The surface this binder covers on its target, a helix-turn-helix protein, is mostly helical, with some loop residues alongside. It offers a tyrosine and a phenylalanine to pack against, set among threonines and charged side chains.

Target: MSQETLPEKLKKLLAGGMTYKAVADRASCDTSTIFRIKNGDIANPSYSVGTAIDALYEEHCKRSAA

The binder is a 123-residue nanobody, numbered sequentially rather than by an antibody scheme.

Starting design: QVQLQESGGGLVQAGGSLRLSCTASGRTSSIMLMGWFRQAPGKDREFVAAIIWSDGKTDNAGSVKGRFTISRDNAKNTVYLQMNSLKPEDTAVYYCAAVAGTVGGGGRDIEYWGQGTQVTVSS

Co-folded model of the target and the binder:
Amino acid sequence: MSQETLPEKLKKLLAGGMTYKAVADRASCDTSTIFRIKNGDIANPSYSVGTAIDALYEEHCKRSAA
Amino acid sequence: QVQLQESGGGLVQAGGSLRLSCTASGRTSSIMLMGWFRQAPGKDREFVAAIIWSDGKTDNAGSVKGRFTISRDNAKNTVYLQMNSLKPEDTAVYYCAAVAGTVGGGGRDIEYWGQGTQVTVSS
């Protein structure tokens, strides 16, 4: 089942205090790549980057649900 | 190594405007992204706005969209945050941040922070 889009997940991560660099470090990509994903400039990010953002978002949601 | 110097904070009435500045010095040629965060007393730090150095694209937090505008002067290595229609909930310490590459190429990007400038919005 579909979940929130990557831009929506990134919006929530940044609102929670993460930086673009912190996300990029977890995704092992350039910081500008995360910025461009959030802004919709990259429609199809790599599987590994997308998976890393999903993992960060799941961690965020677990802290919020606890 | 990069040093960030903020200025422009202060006390302003609700509905008013302020413009924050942040000037980078040192190894500024490696800067890829600059932006602003803020932290109000008793709250977590939150993202405010950022700008990509290479193409000038910007990003704003939803809470300030339409009221705050980030811009840059590449020649001066300076970013600006124009804050309009200020509200008491905008009261916070505003921090400038920059992301830059490392000399030698073997390390990860480095995130640099300014000392913060206080913005206080009274009703």
């Amino acid at each position: 089942m579909s979940q929130e889009t990557l831009p929506e997940k990134l919006k929530k991560l940044l609102a929670g205090g993460m930086t673009y660099k912190a996300v990029a470090d977890r995704a092992s990509c350039d910081t500008s790549t995360i910025f461009r994903i959030k802004n919709g400039d990259i429609a199809n990010p790599s599987y590994s980057v997308g998976t890393a953002i999903d993992a960060l978002y799941e961690e965020h949601c677990k802290r919020s649900a606890a | 190594q990069v040093q960030l110097q903020e200025s422009g904070g202060g006390l302003v009435q609700a509905g008013g405007s302020l413009r924050l500045s942040c000037t980078a010095s040192g190894r500024t040629s490696s800067i890829m992204l600059m932006g602003w965060f803020r932290q109000a007393p008793g709250k977590d730090r939150e993202f405010v706005a950022a700008i990509i150095w290479s193409d000038g694209k910007t990003d704003n937090a939803g809470s300030v969209k339409g009221r705050f505008t980030i811009s840059r002067d590449n020649a001066k290595n300076t970013v600006y945050l124009q804050m309009n229609s200020l509200k008491p909930e905008d009261t916070a310490v505003y921090y400038c941040a920059a992301v830059a590459g490392t000399v030698g190429g073997g390390g990860r990007d480095i995130e640099y922070w300014g000392q913060g400038t206080q913005v206080t919005v009274s009703s």

All structures and binding verdicts here come from computation, not from experiments. Each trial makes one replacement in the template, meaning the best design so far, and only predicted improvements are carried forward.

## Trial 1: p.Glu111Met

Glu111, in the binder's CDR3 loop, hydrogen-bonds to target Thr19 and rests against both it and Lys21. Once p.Glu111Met is made, the predicted interaction is undermined. The variant has no reliable binding pose, possibly because methionine cannot stand in for the carboxylate's hydrogen bond.

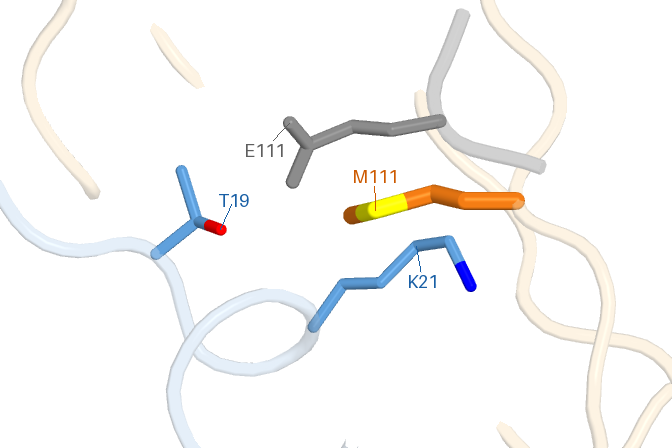
The p.Glu111Met site, with the old side chain gray, the new one orange, and target Thr19 and Lys21 blue. These views use one predicted model apiece and draw its polar contacts as dashes; the description keeps to bonds found in a majority of the models.

## Trial 2: p.Leu33Asp

Leu33 in CDR1 lies against the rings of target Tyr20 and Phe35. If p.Leu33Asp is introduced, the computed verdict is impairment. The binder can no longer be placed with confidence, likely because burying a charge against these rings is costly.

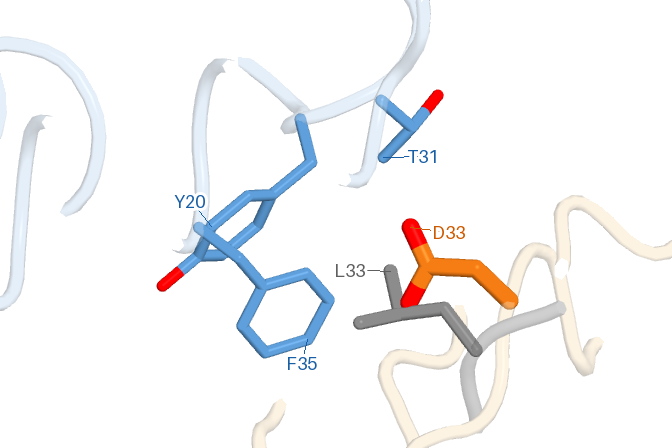
The p.Leu33Asp replacement beside target Tyr20, Thr31 and Phe35.

## Trial 3: p.Asp59Asn

Asp59 in CDR2 hydrogen-bonds to target Tyr20, packs against Phe35 and Lys38, and forms a salt bridge with that lysine. Swap in p.Asp59Asn and the binder is predicted to bind about as well as the template, which stays.

The pose changes, however, and Asn59 hydrogen-bonds to target Ser32 and Arg36 instead. The tie therefore does not show that a neutral amide can do the aspartate's job.

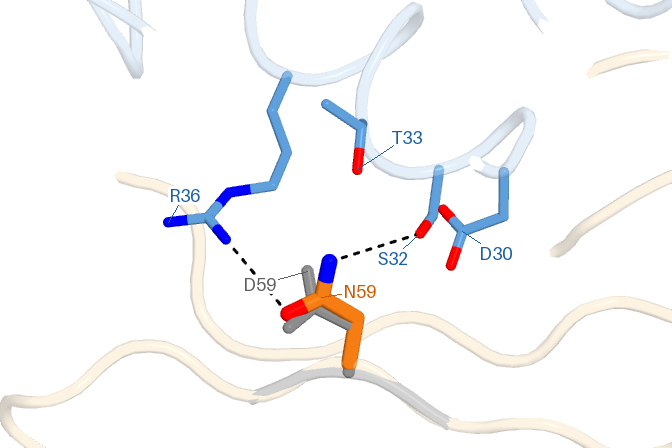
The p.Asp59Asn site with target Asp30, Ser32, Thr33 and Arg36, the old binder laid onto the new pose.

## Trial 4: p.Val99Leu

Val99 in CDR3 nestles against target Lys21 and Thr31. For the p.Val99Leu variant, binding is expected to deteriorate. No dependable pose emerges, which suggests that the longer leucine fits poorly where compact valine sits.

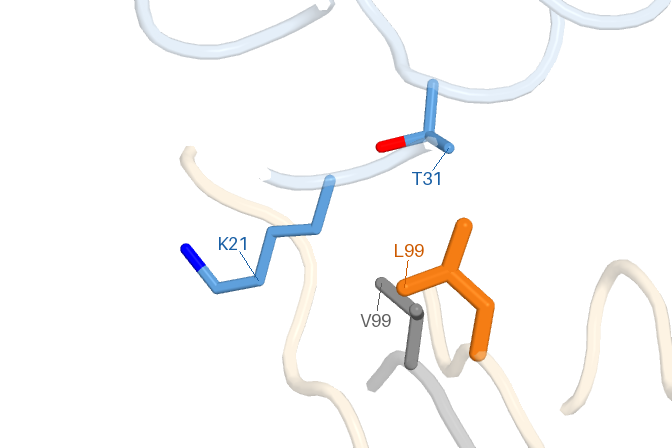
The p.Val99Leu replacement near target Lys21 and Thr31.

## Trial 5: p.Asp109Trp

Asp109 in CDR3 makes a hydrogen bond to target Thr31. Of the template and the p.Asp109Trp variant, the better predicted binder is the template. The variant's placement is uncertain; a bulky indole is probably a poor substitute for a small hydrogen-bond acceptor.

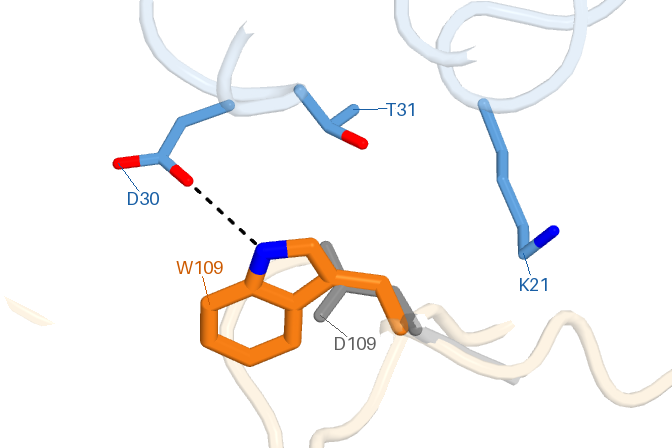
The p.Asp109Trp site with target Lys21, Asp30 and Thr31.

## Trial 6: p.Ile52Leu

Ile52 in CDR2 leans on target Phe35. If the binder is given p.Ile52Leu, it is predicted to bind far better, and this variant becomes the template.

Leu52 keeps the Phe35 contact and also reaches target Ser32 and Arg36, while binder Ser54 gains a hydrogen bond to that arginine. Leucine and isoleucine are isomers, so shape is the likely explanation. Moving the branch one carbon away from the backbone may let the loop settle more snugly on the helix.

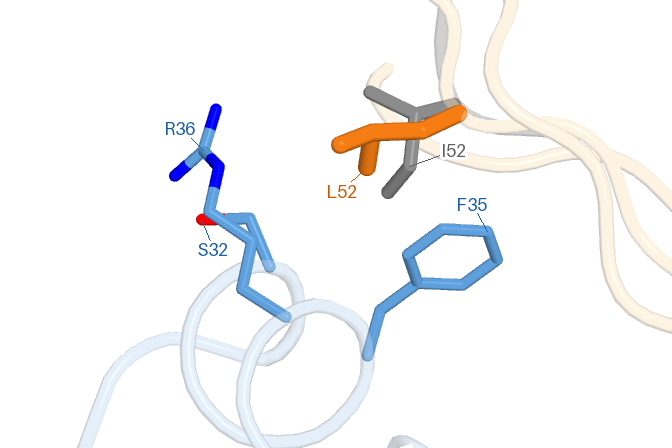
The p.Ile52Leu replacement beside target Ser32, Phe35 and Arg36.

## Trial 7: p.Asp59Ile

Binder Asp59 still engages target Tyr20, Phe35 and Lys38. Once p.Asp59Ile is made, the modelled interaction is severely undermined. No convincing pose remains, presumably because a hydrocarbon supplies neither the hydrogen bond nor the salt bridge.

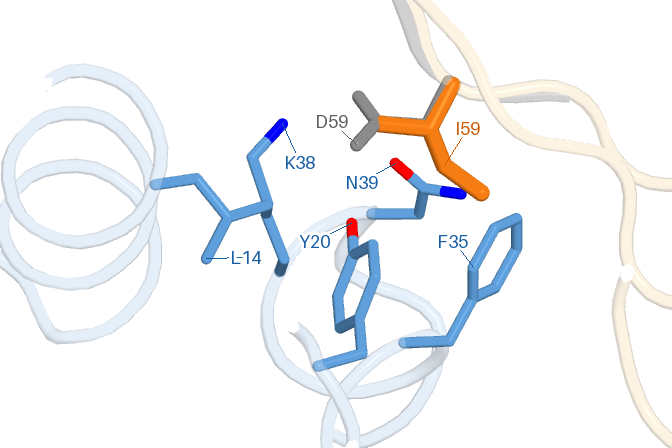
The p.Asp59Ile variant laid onto the template's pose, with target Leu14, Tyr20, Phe35, Lys38 and Asn39.

## Trial 8: p.Val99Met

In the current template, binder Val99 rests on target Thr31. If p.Val99Met is introduced, the prediction is impaired binding. Met99 touches the same threonine and gains no new partner. Taken with the leucine result, this hints that extra length is a liability here.

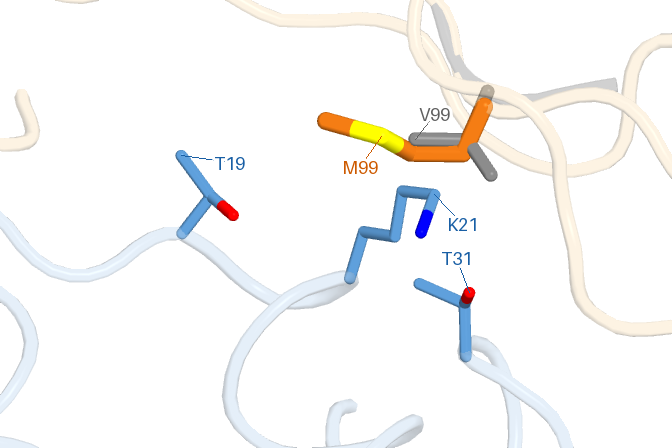
The p.Val99Met site with target Thr19, Lys21 and Thr31.

## Trial 9: p.Met32Ile

Met32 in CDR1 only grazes target Thr31. Swap in p.Met32Ile and the nanobody ends up a stronger predicted binder, so the replacement is kept. Ile32 makes similarly faint contact, now with target Ser32, and the contacts do not explain the gain.

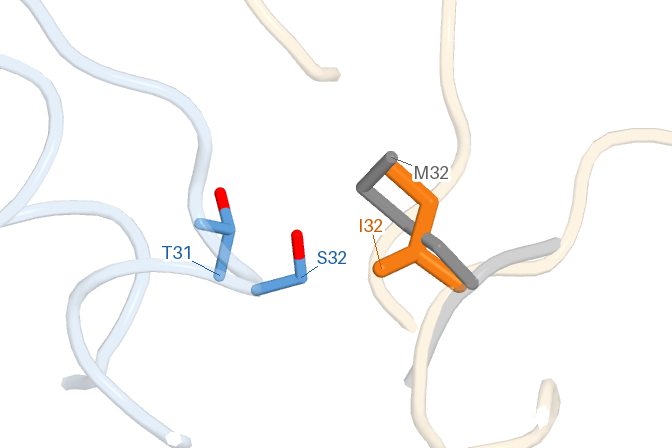
The p.Met32Ile replacement near target Thr31 and Ser32.

## Trial 10: p.Leu52Ile

Binder Leu52 spans target Ser32, Phe35 and Arg36. For the p.Leu52Ile variant, which restores the original residue, computed binding deteriorates. Ile52 retains Ser32 and Phe35 but misses Arg36, and binder Ser54 loses its hydrogen bond there. Reaching the arginine thus seems to be part of leucine's advantage.

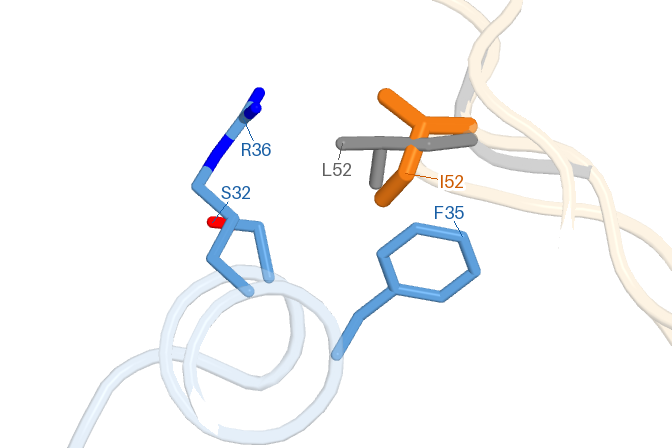
The p.Leu52Ile site with target Ser32, Phe35 and Arg36.

## Trial 11: p.Ile110Tyr

Ile110 in CDR3 just brushes target Lys21. Of the template and the p.Ile110Tyr variant, neither is predicted to bind clearly better, so the template stands. Tyr110 remains at the margin, which may be why its ring is tolerated. Binder Lys57 stops packing against target Asp41, with no evident net cost.

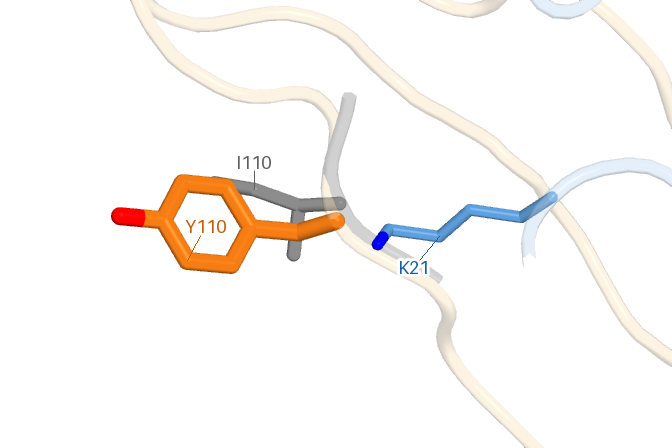
The p.Ile110Tyr replacement near target Lys21.

## Trial 12: p.Asp109Glu

Binder Asp109 meets the target through its hydrogen bond to Thr31. Given p.Asp109Glu, the nanobody is expected to bind better, and the replacement joins the template.

Glu109 hydrogen-bonds to both the side chain and the backbone of target Thr31, and packs against that residue and Lys21. The extra methylene appears to give the carboxylate useful reach, enough to outweigh the nearby negative charge of target Asp30.

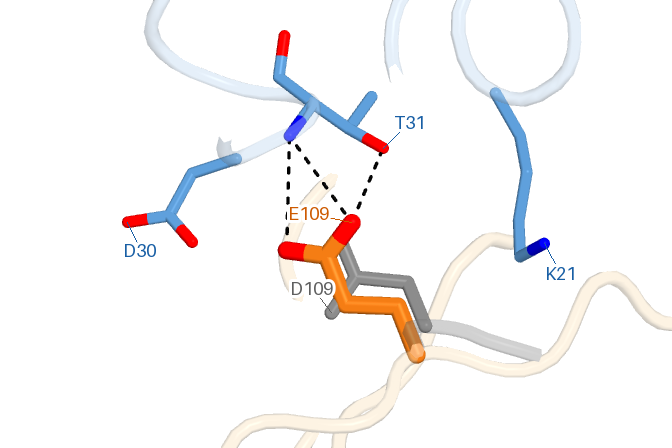
The p.Asp109Glu site with target Lys21, Asp30 and Thr31.

## Trial 13: p.Glu109Met

Binder Glu109 now holds target Thr31, lies along Lys21 and sits close to Asp30. If p.Glu109Met is introduced, the computed verdict is weaker binding. Met109 keeps only the packing against Lys21. Removing the charge repulsion apparently does not repay the lost hydrogen bonds and packing at Thr31.

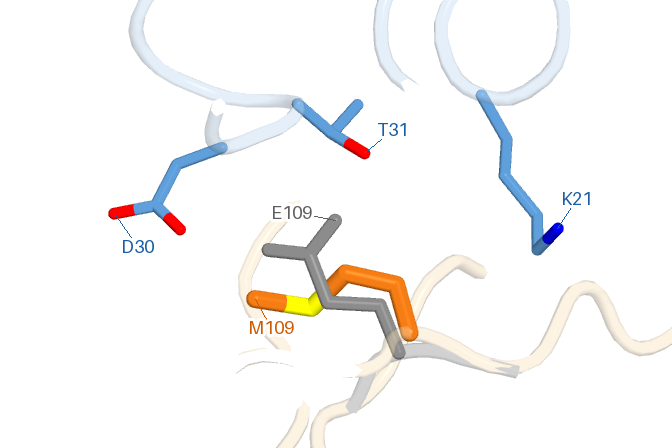
The p.Glu109Met replacement beside target Lys21, Asp30 and Thr31.

## Trial 14: p.Leu52Ile

With Glu109 in the template, binder Leu52 still covers target Ser32, Phe35 and Arg36. Swap in p.Leu52Ile and the design ends up a weaker binder in the prediction. Ile52 again touches Ser32 and Phe35 but falls short of Arg36, supporting the idea that the branch position matters.

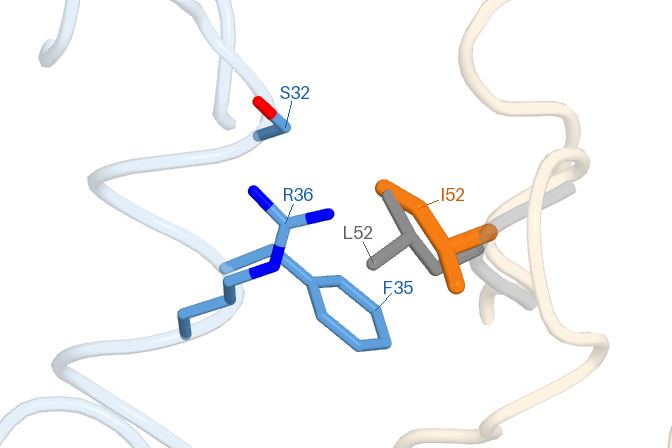
The p.Leu52Ile replacement among target Ser32, Phe35 and Arg36.

## Trial 15: p.Asp59Ser

Binder Asp59 sits against target Phe35, with its carboxylate linking Tyr20 and Lys38. For the p.Asp59Ser variant, predicted binding deteriorates sharply. No trustworthy pose is found. Serine is polar, but probably too short to bridge those partners, and it has no charge to offer the lysine.

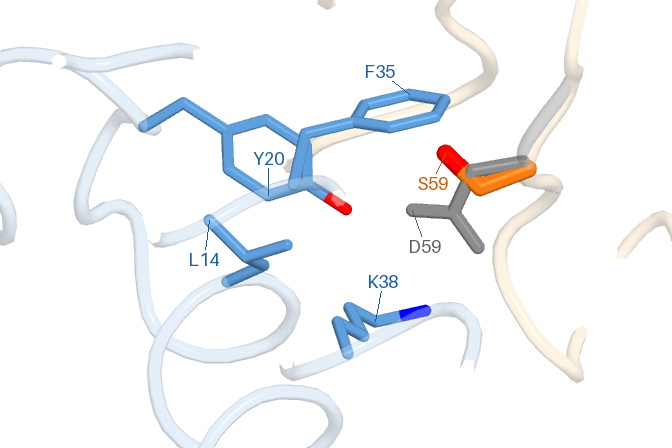
The p.Asp59Ser variant laid onto the template's pose, with target Leu14, Tyr20, Phe35 and Lys38.

## Trial 16: p.Ala50Ile

Ala50 in CDR2 scarcely reaches target Tyr20 and Phe35. Between the template and the p.Ala50Ile variant, the prediction favors the template.

Ile50 does pack against both rings, but its neighbors' contacts shift: binder Leu33 trades target Tyr20 for Thr31, and binder Lys57 picks up target Phe35. The added bulk may disturb an arrangement that already fits well.

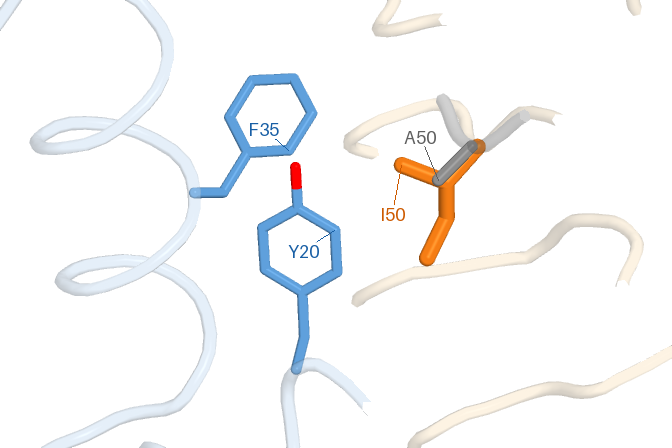
The p.Ala50Ile site with target Tyr20 and Phe35.

## What this target wants

The best design overall carries p.Met32Ile, p.Ile52Leu and p.Asp109Glu. It has a confidently modelled interface and is predicted to bind far better than the starting nanobody.

Final design: QVQLQESGGGLVQAGGSLRLSCTASGRTSSIILMGWFRQAPGKDREFVAAILWSDGKTDNAGSVKGRFTISRDNAKNTVYLQMNSLKPEDTAVYYCAAVAGTVGGGGREIEYWGQGTQVTVSS

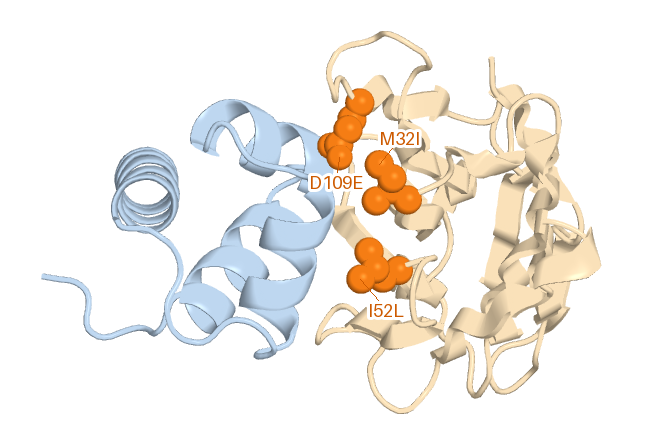
The final complex, with the target pale blue, the binder pale orange and the side chains that differ from the start as orange spheres.

Around target Tyr20 and Phe35, the predictions favor hydrophobic side chains of the right shape: Leu33, a small Ala50, and Leu52, which joins binder Ser54 in reaching target Arg36. They also favor binder Asp59 as the partner for target Tyr20 and Lys38. None of the neutral residues tried there confidently preserves the pose, although asparagine does about as well in a different one.

In CDR3, the predictions prefer compact Val99 and glutamates at 109 and 111, which hydrogen-bond to target Thr31 and Thr19 respectively. At the margins, binder position 110 tolerates tyrosine, and position 32 prefers isoleucine to methionine for reasons that remain unclear. Framework residues Phe37, Arg45, Phe47 and Trp113 meet the target between Leu14 and Tyr20, though no trial tests them.

The changes to avoid, by these predictions, are a negative charge at binder position 33, extra bulk at 50 or 99, isoleucine at 52, and the loss of the carboxylates at 59, 109 and 111.